User: The target is a PhnB-like domain-containing protein from Alcanivorax: MSEVRLNPYLNFPGNCRDAFDFYAGVLQAEISFLITMGESPMANEVPAESHHHICHVCLEGEGIVLMGSDCPPETYEKPQGTIINVQAETTERAEAIFAALSDGGEIRMPMEETFWAKRFGMCIDRFGVPWMLNCDKPMP

The starting design is a 92-residue minibinder: SSHREALTADKLNRLIGFLDGILKIVAKKYPEKKDKAEKIQDKLEEAGDIEDVDEMKKELLKIIDEIEELVKDDKDKSDRIKSLKKKAKKFR

This is the structural model for those sequences.
């Protein structure tokens, strides 16, 4: 019946909503579920100014599932050693997504052809999340 | 069942957990409501065992109505339950 499913779960130091609004536009995906701290059982255990922080959010699109939350700033750690891979079917889509993700962030590898991909690039977005874009070459 | 149905079931089960947590708070804050809150928690647990996603959603919406009635005199909790109900209705 149920299969094992795998998706990234991202943590943010209070700006999870801004990040997921950004990803929804870039990936042409929809925020399908969002619960704030104020709507959660945690409401009485967090300061009132934290009630707008995200307890849980899910972003869904064709072949896309991302989830995330805010965490206390003292427990926040920037992602390290993990990169989210985006497979795009055309070079035009790969370029557009990469340009949007890298805007305001850092390009680690510019979008260029490699031996395995028509286009490949790596960046860190403005929220500190690392991404790579692949538009694969056709099979021989 | 489809991949979309599995994702919907996941969202419904997460919502069940949130509602259960709110009922625990209600039971502590309003001792006179404790027995009813716990009976509703039992209904939430049973709803989580429903395999058909559409039936789970329908049952959950009924349970949310019971919670809304339970907390109608607590504006903060009533507002939270109304918000969660709107989210549950949008699940496909």
């Amino acid at each position: 019946m149920s299969e094992v499913r795998l998706n990234p779960y991202l943590n943010f130091p209070g700006n999870c909503r801004d990040a997921f609004d950004f990803y929804a536009g870039v990936l042409q995906a929809e925020i399908s579920f969002l619960i704030t701290m104020g709507e959660s059982p945690m409401a009485n255990e967090v300061p009132a100014e934290s009630h707008h922080h995200i307890c849980h959010v899910c972003l869904e699109g064709e072949g896309i599932v991302l989830m995330g939350s805010d965490c206390p700033p003292e427990t926040y750690e920037k992602p390290q050693g993990t990169i989210i891979n985006v497979q795009a079917e055309t070079t035009e889509r790969a370029e557009a997504i990469f340009a949007a993700l890298s805007d305001g962030g850092e390009i680690r590898m510019p979008m260029e052809e490699t031996f395995w991909a028509k286009r490949f690039g790596m960046c860190i977005d403005r929220f500190g999340v690392p991404w790579m874009l692949n538009c694969d070459k056709p099979m021989p | 069942s489809s991949h979309r149905e599995a994702l919907t079931a996941d969202k419904l089960n997460r919502l069940i957990g949130f509602l259960d947590g709110i009922l625990k708070i209600v039971a502590k804050k309003y001792p006179e409501k404790k027995d009813k809150a716990e009976k509703i928690q039992d209904k939430l647990e049973e709803a989580g065992d429903i395999e058909d996603v559409d039936e789970m959603k329908k049952e959950l919406l009924k349970i949310i109505d019971e919670i809304e009635e339970l907390v109608k005199d607590d504006k903060d909790k009533s507002d939270r339950i109304k918000s969660l109900k709107k989210k549950a209705k949008k699940f496909r």

Where do they meet?

Reply: Binder helices 1 and 4 lie against the target strands bearing F33, I35, H56 and V65, and against the target's E39 to P41 stretch. Salt bridges join binder D10, K11 and K87 to target R5, E60 and E39, respectively. All structures and effects here come from comparing predicted interfaces, not from measurement.

User: What does F91V do, in the binder's C-terminal loop?

Reply: The modelled interface improves. Valine keeps the contact with target F33, while binder K11 gains a hydrogen bond to target S32, and binder L15 and S83 settle against target F33 and E39, respectively. A smaller side chain may let the helices seat better. This mutant becomes the working design.

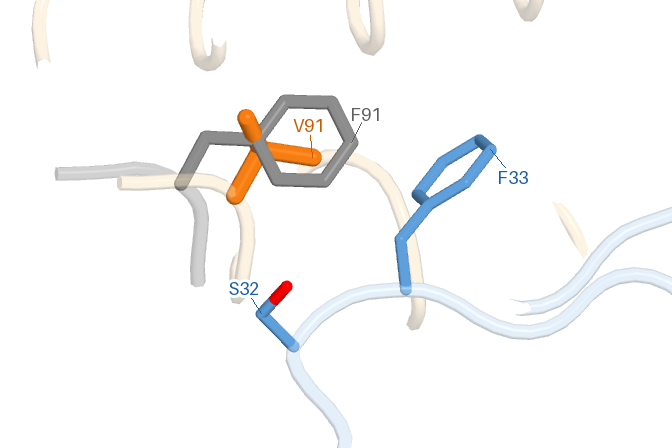
F91V near target S32 and F33, with the old side chain gray, the new one orange and target residues blue. The close-ups each come from a single predicted structure, whose polar contacts are dashed; the text follows the consensus of the predictions, so the two can differ.

User: And K11I, in helix 1?

Reply: It is predicted to weaken binding. The lysine touches target S32 and F33 and pairs with E60, whereas the mutant has no reliable pose. Losing those polar bonds is a plausible cause.

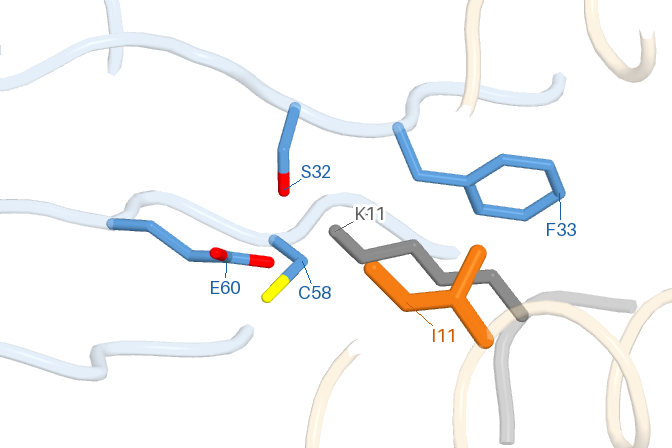
K11I beside target S32, F33 and E60.

User: What about K11R?

Reply: The modelled interface deteriorates sharply, and the binder cannot be placed with confidence. Positive charge alone seems insufficient, so lysine's shape may matter between target S32, F33 and E60. K11 stays.

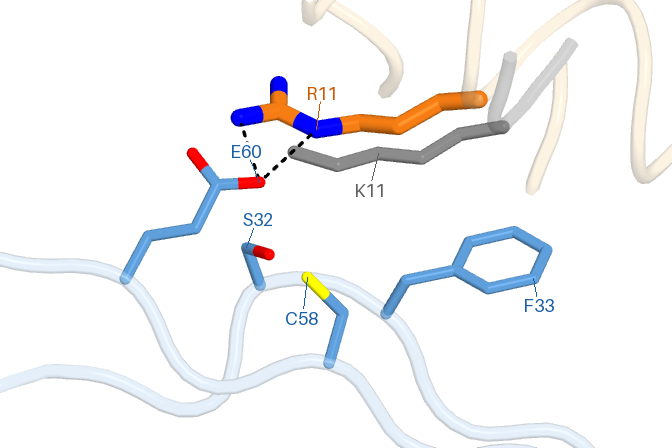
K11R beside target S32, F33 and E60.

User: How does L7F fare?

Reply: It is predicted to diminish binding. In helix 1, leucine rests against target E60 and V65. The ring keeps V65 but trades E60 for target R5 and M67, and contacts from binder H3 to target R5 and binder F18 to target S40 disappear. The extra bulk may displace the helix.

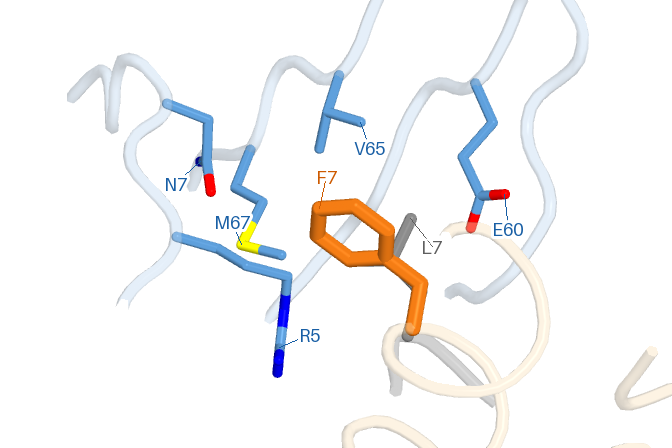
L7F among target R5, E60, V65 and M67.

User: What happens with K77R+R80E, in helix 4?

Reply: The modelled interaction gets weaker. Position 77 only grazes target N44 either way. Binder R80 lies against target G38 and E39 and hydrogen-bonds to the S40 backbone, while glutamate merely touches S40. An acid near target E39 may be unfavorable, though neither substitution is isolated.

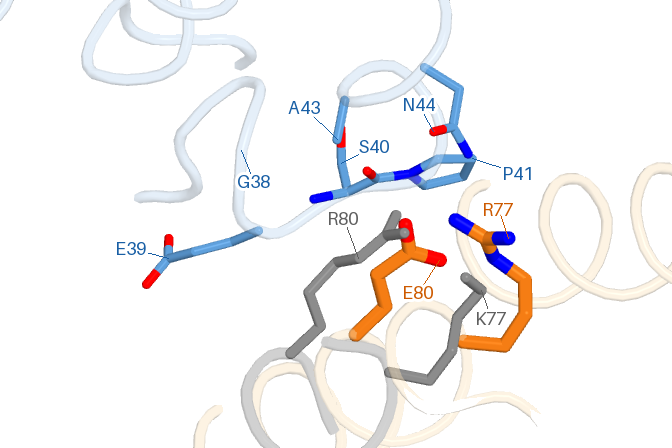
K77R+R80E near target G38, E39, S40 and N44.

User: And R80K?

Reply: It is predicted to be neutral. Lysine only skims the stretch that arginine holds, and binder H3 loses its contact with target R5. Keeping the charge may matter more here than keeping the backbone hydrogen bond. The working design retains R80.

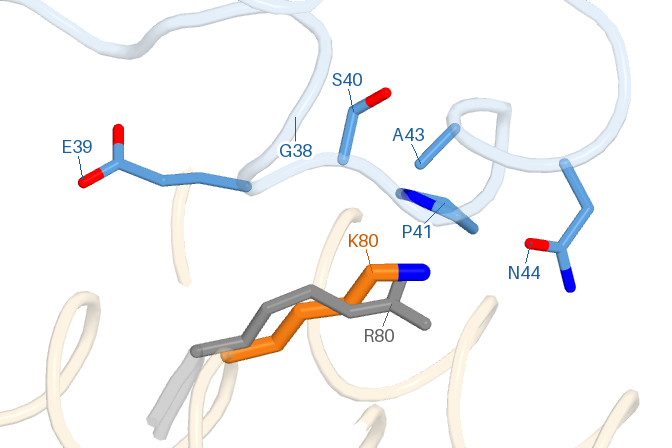
R80K near target G38, E39, S40 and A43.

User: What does E5K do?

Reply: The modelled interface is essentially unchanged, and E5 stays. This helix 1 glutamate just brushes target M1, and lysine finds no lasting partner, which may be why reversing the charge is tolerated.

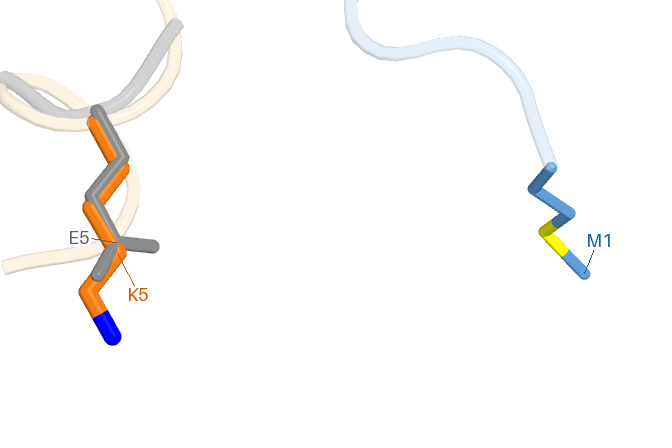
E5K near target M1.

User: How about A6E+K11R?

Reply: The pair is predicted to be strongly deleterious, leaving no dependable pose. In the working design, binder A6 nestles against target M1 and R5. K11R alone already causes a large decline, so the effect of A6E cannot be read.

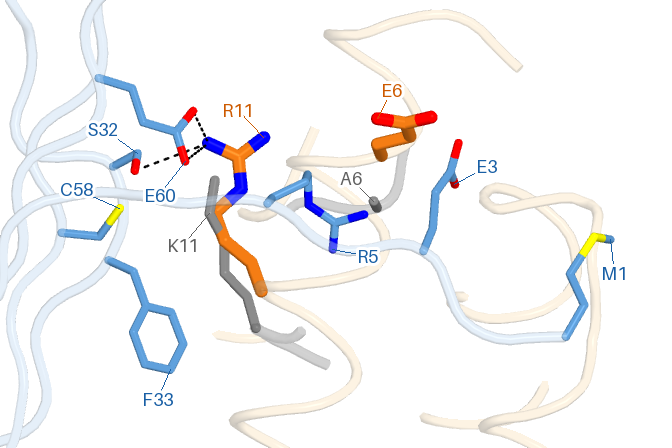
A6E+K11R with target M1, R5, S32, F33 and E60.

User: And K11M+F18V?

Reply: The modelled interaction gets much weaker, and the binder's placement becomes uncertain. Methionine cannot make lysine's polar bonds to target S32 and E60. Further along helix 1, valine replaces a ring that spans target I35, S40, P41 and C55. This mutant cannot separate the two effects.

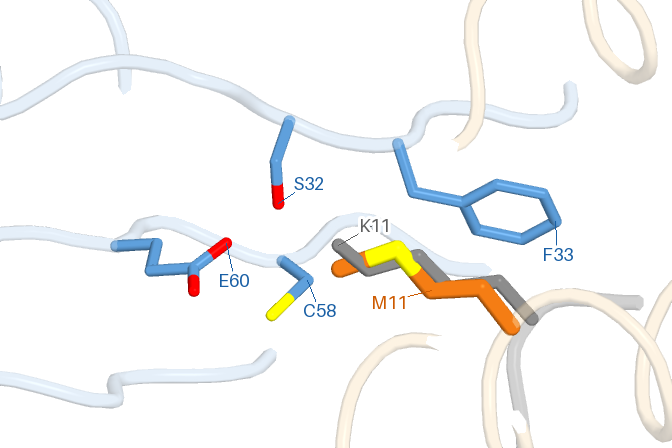
K11M beside target S32, F33 and E60.

User: What of E5V+S83Y?

Reply: It is predicted to weaken binding greatly, with no trustworthy pose. Binder E5 is peripheral, but S83 in helix 4 hydrogen-bonds to target E39. Tyrosine may be too large for that spot, although E5V could contribute.

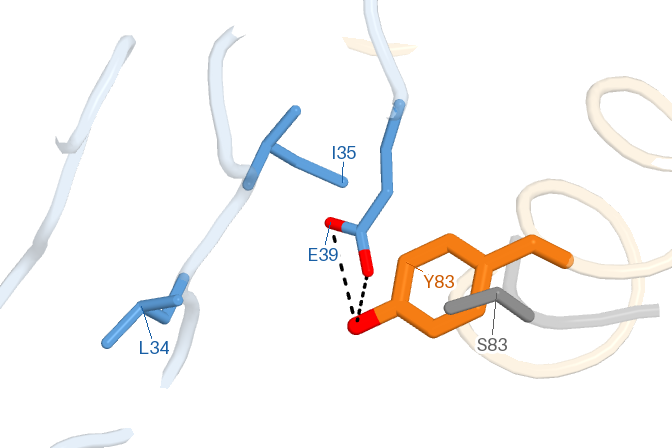
S83Y near target L34, I35 and E39.

User: What does R14I+L84K do?

Reply: The modelled interface deteriorates severely, and no clear arrangement emerges. In the working design, binder R14 lies across target F33 and H56, and binder L84 meets target I35. A shorter, branched side chain at 14 or a charge beside nonpolar I35 could each be responsible.

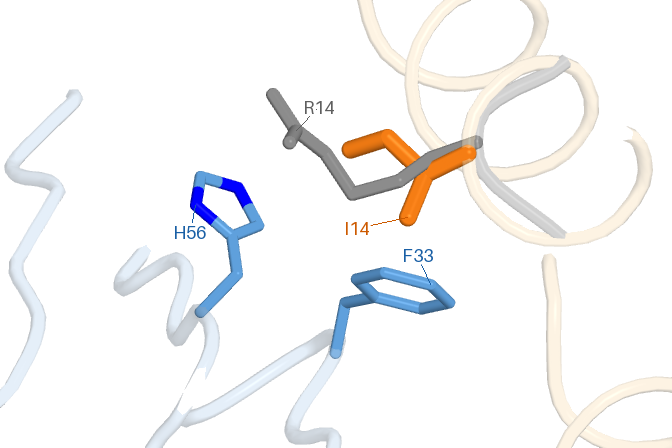
R14I laid onto the earlier design's pose, with target F33 and H56.

User: And K11F+K87V?

Reply: This is predicted to diminish binding substantially, and the pose is unresolved. Binder K87 in helix 4 pairs with target E39, hydrogen-bonds to the L34 backbone and touches I35. Neither nonpolar replacement can form a salt bridge, but other K11 substitutions already do harm alone, so the share of K87V is unknown.

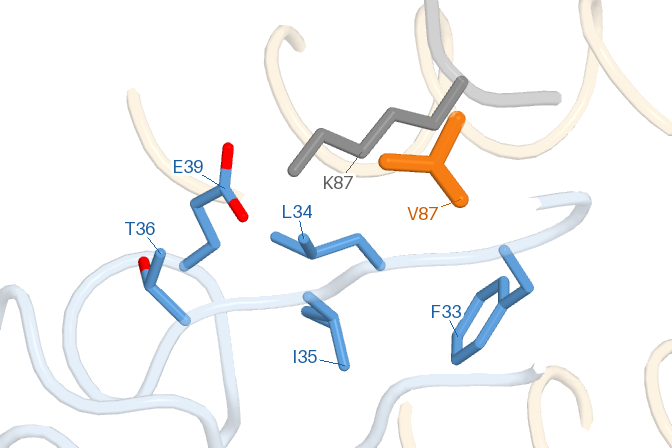
K87V near target L34, I35 and E39.

User: How does F18N+R92D fare?

Reply: The modelled interaction gets far weaker, without a credible pose. Asparagine brings a polar group to the largely nonpolar patch at target I35, P41 and C55. At the binder's C-terminus, aspartate replaces an arginine paired with target E30. Either could hurt, and the working design still carries only F91V.

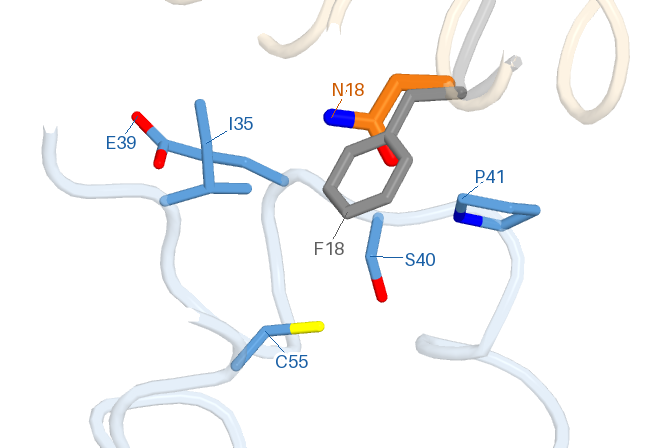
F18N laid onto the earlier design's pose, with target I35, S40, P41 and C55.

User: What about R14F+K77Y?

Reply: It is predicted to boost binding greatly. Binder F14 keeps arginine's contacts with target F33 and H56 and adds I35, while Y77, like lysine, only grazes target N44. Binder D76 also gains a hydrogen bond to target N44, and binder L84 reaches target E39. An aromatic ring plausibly suits this hydrophobic strand surface, though credit belongs to the pair. Both substitutions enter the working design.

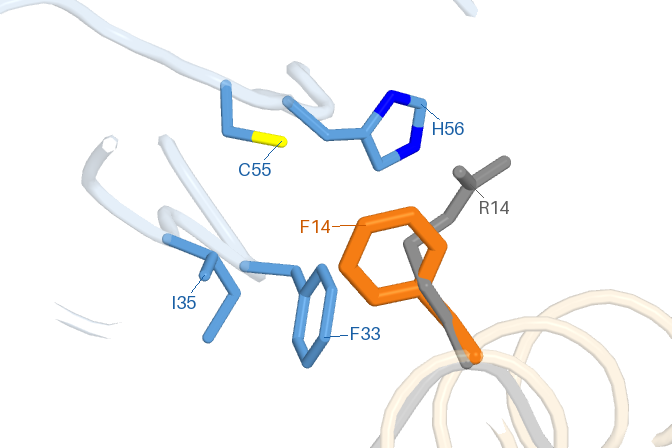
R14F among target F33, I35, C55 and H56.

User: And H3E?

Reply: It is predicted to be neutral, so H3 stays. At the start of helix 1, histidine lightly touches target R5 and V65, and glutamate makes no stable contact. Binder L84 loses its contact with target I35 at no evident cost.

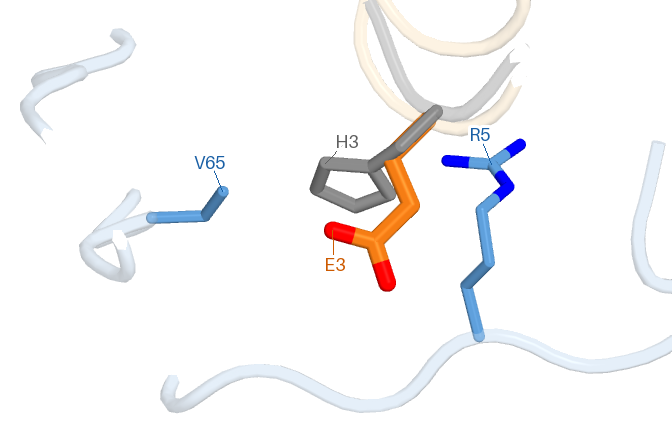
H3E near target R5 and V65.

User: What does L7I do?

Reply: The modelled interface deteriorates. Leucine sits against target E60 and V65, whereas isoleucine hardly reaches them or R5. Together with L7F, this suggests that shape matters here as well as hydrophobicity. L7 stays.

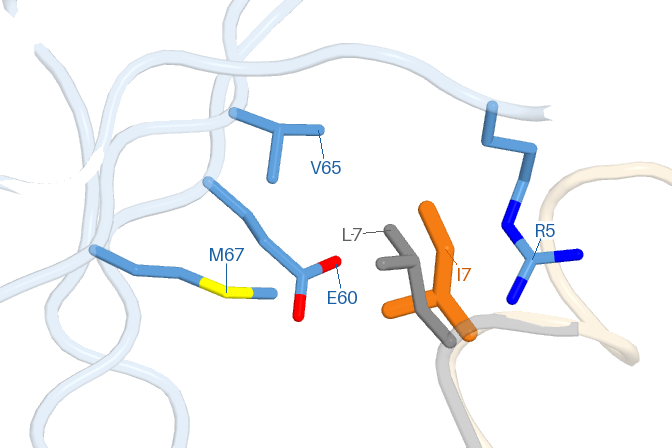
L7I among target R5, E60, V65 and M67.

User: And F18V?

Reply: It is predicted to be beneficial and joins the working design. Valine keeps target S40 and P41 but gives up I35, E39 and C55, while binder K87 gains packing against target L34 and E39. Binder D76 loses its hydrogen bond to target N44, and binder S83 and L84 lose packing against target E39 and I35. These contacts do not readily explain the gain, though F14 may make a second ring nearby unnecessary.

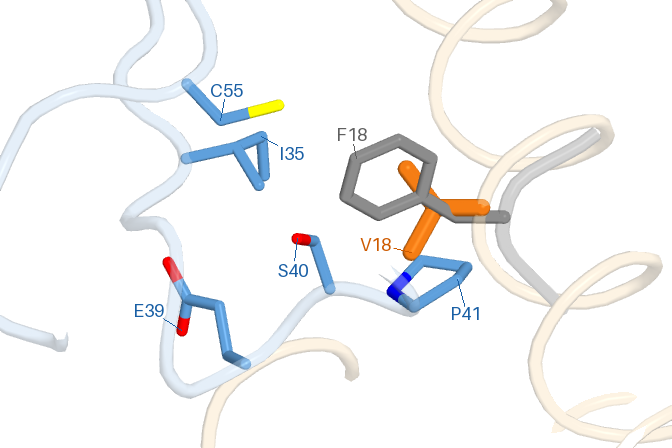
F18V among target I35, S40, P41 and C55.

User: Which design is best overall?

Reply: F91V+R14F+K77Y+F18V, whose confidently modelled interface is far better than the starting one: SSHREALTADKLNFLIGVLDGILKIVAKKYPEKKDKAEKIQDKLEEAGDIEDVDEMKKELLKIIDEIEELVKDDKDYSDRIKSLKKKAKKVR

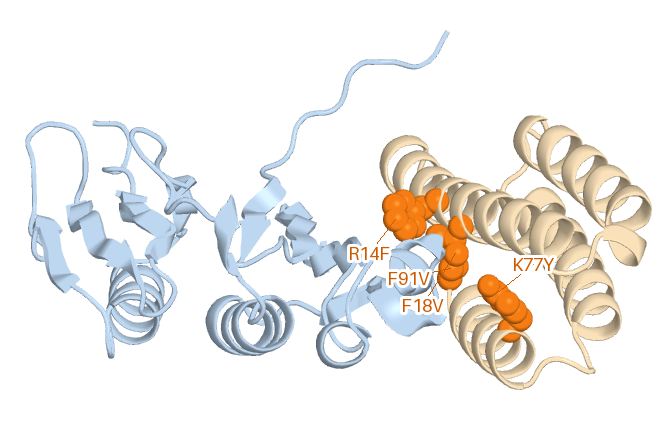
The final complex, with the target pale blue, the binder pale orange and side chains that differ from the start as orange spheres.

User: What does this target want from a binder?

Reply: The predictions favor a hydrophobic center with polar anchors around it. On helix 1, they favor leucine at 7 against target V65, lysine at 11 pairing with target E60, and phenylalanine at 14 over target F33, I35, C55 and H56, a ring assessed only together with Y77. In that setting, valine at 18 suits target P41, and valine in the loop at 91 suits target F33.

On helix 4, the favored design surrounds target E39 with a positive residue at 80, a small hydrogen-bonding serine at 83, leucine at 84 and lysine at 87, while Y77 hydrogen-bonds to target N44.

The predictions argue most directly against replacing binder K11, even with arginine, or reshaping L7. Paired substitutions also suggest, less firmly, avoiding acids at 80 and 92, bulk at 83, charge at 84 and a polar residue at 18.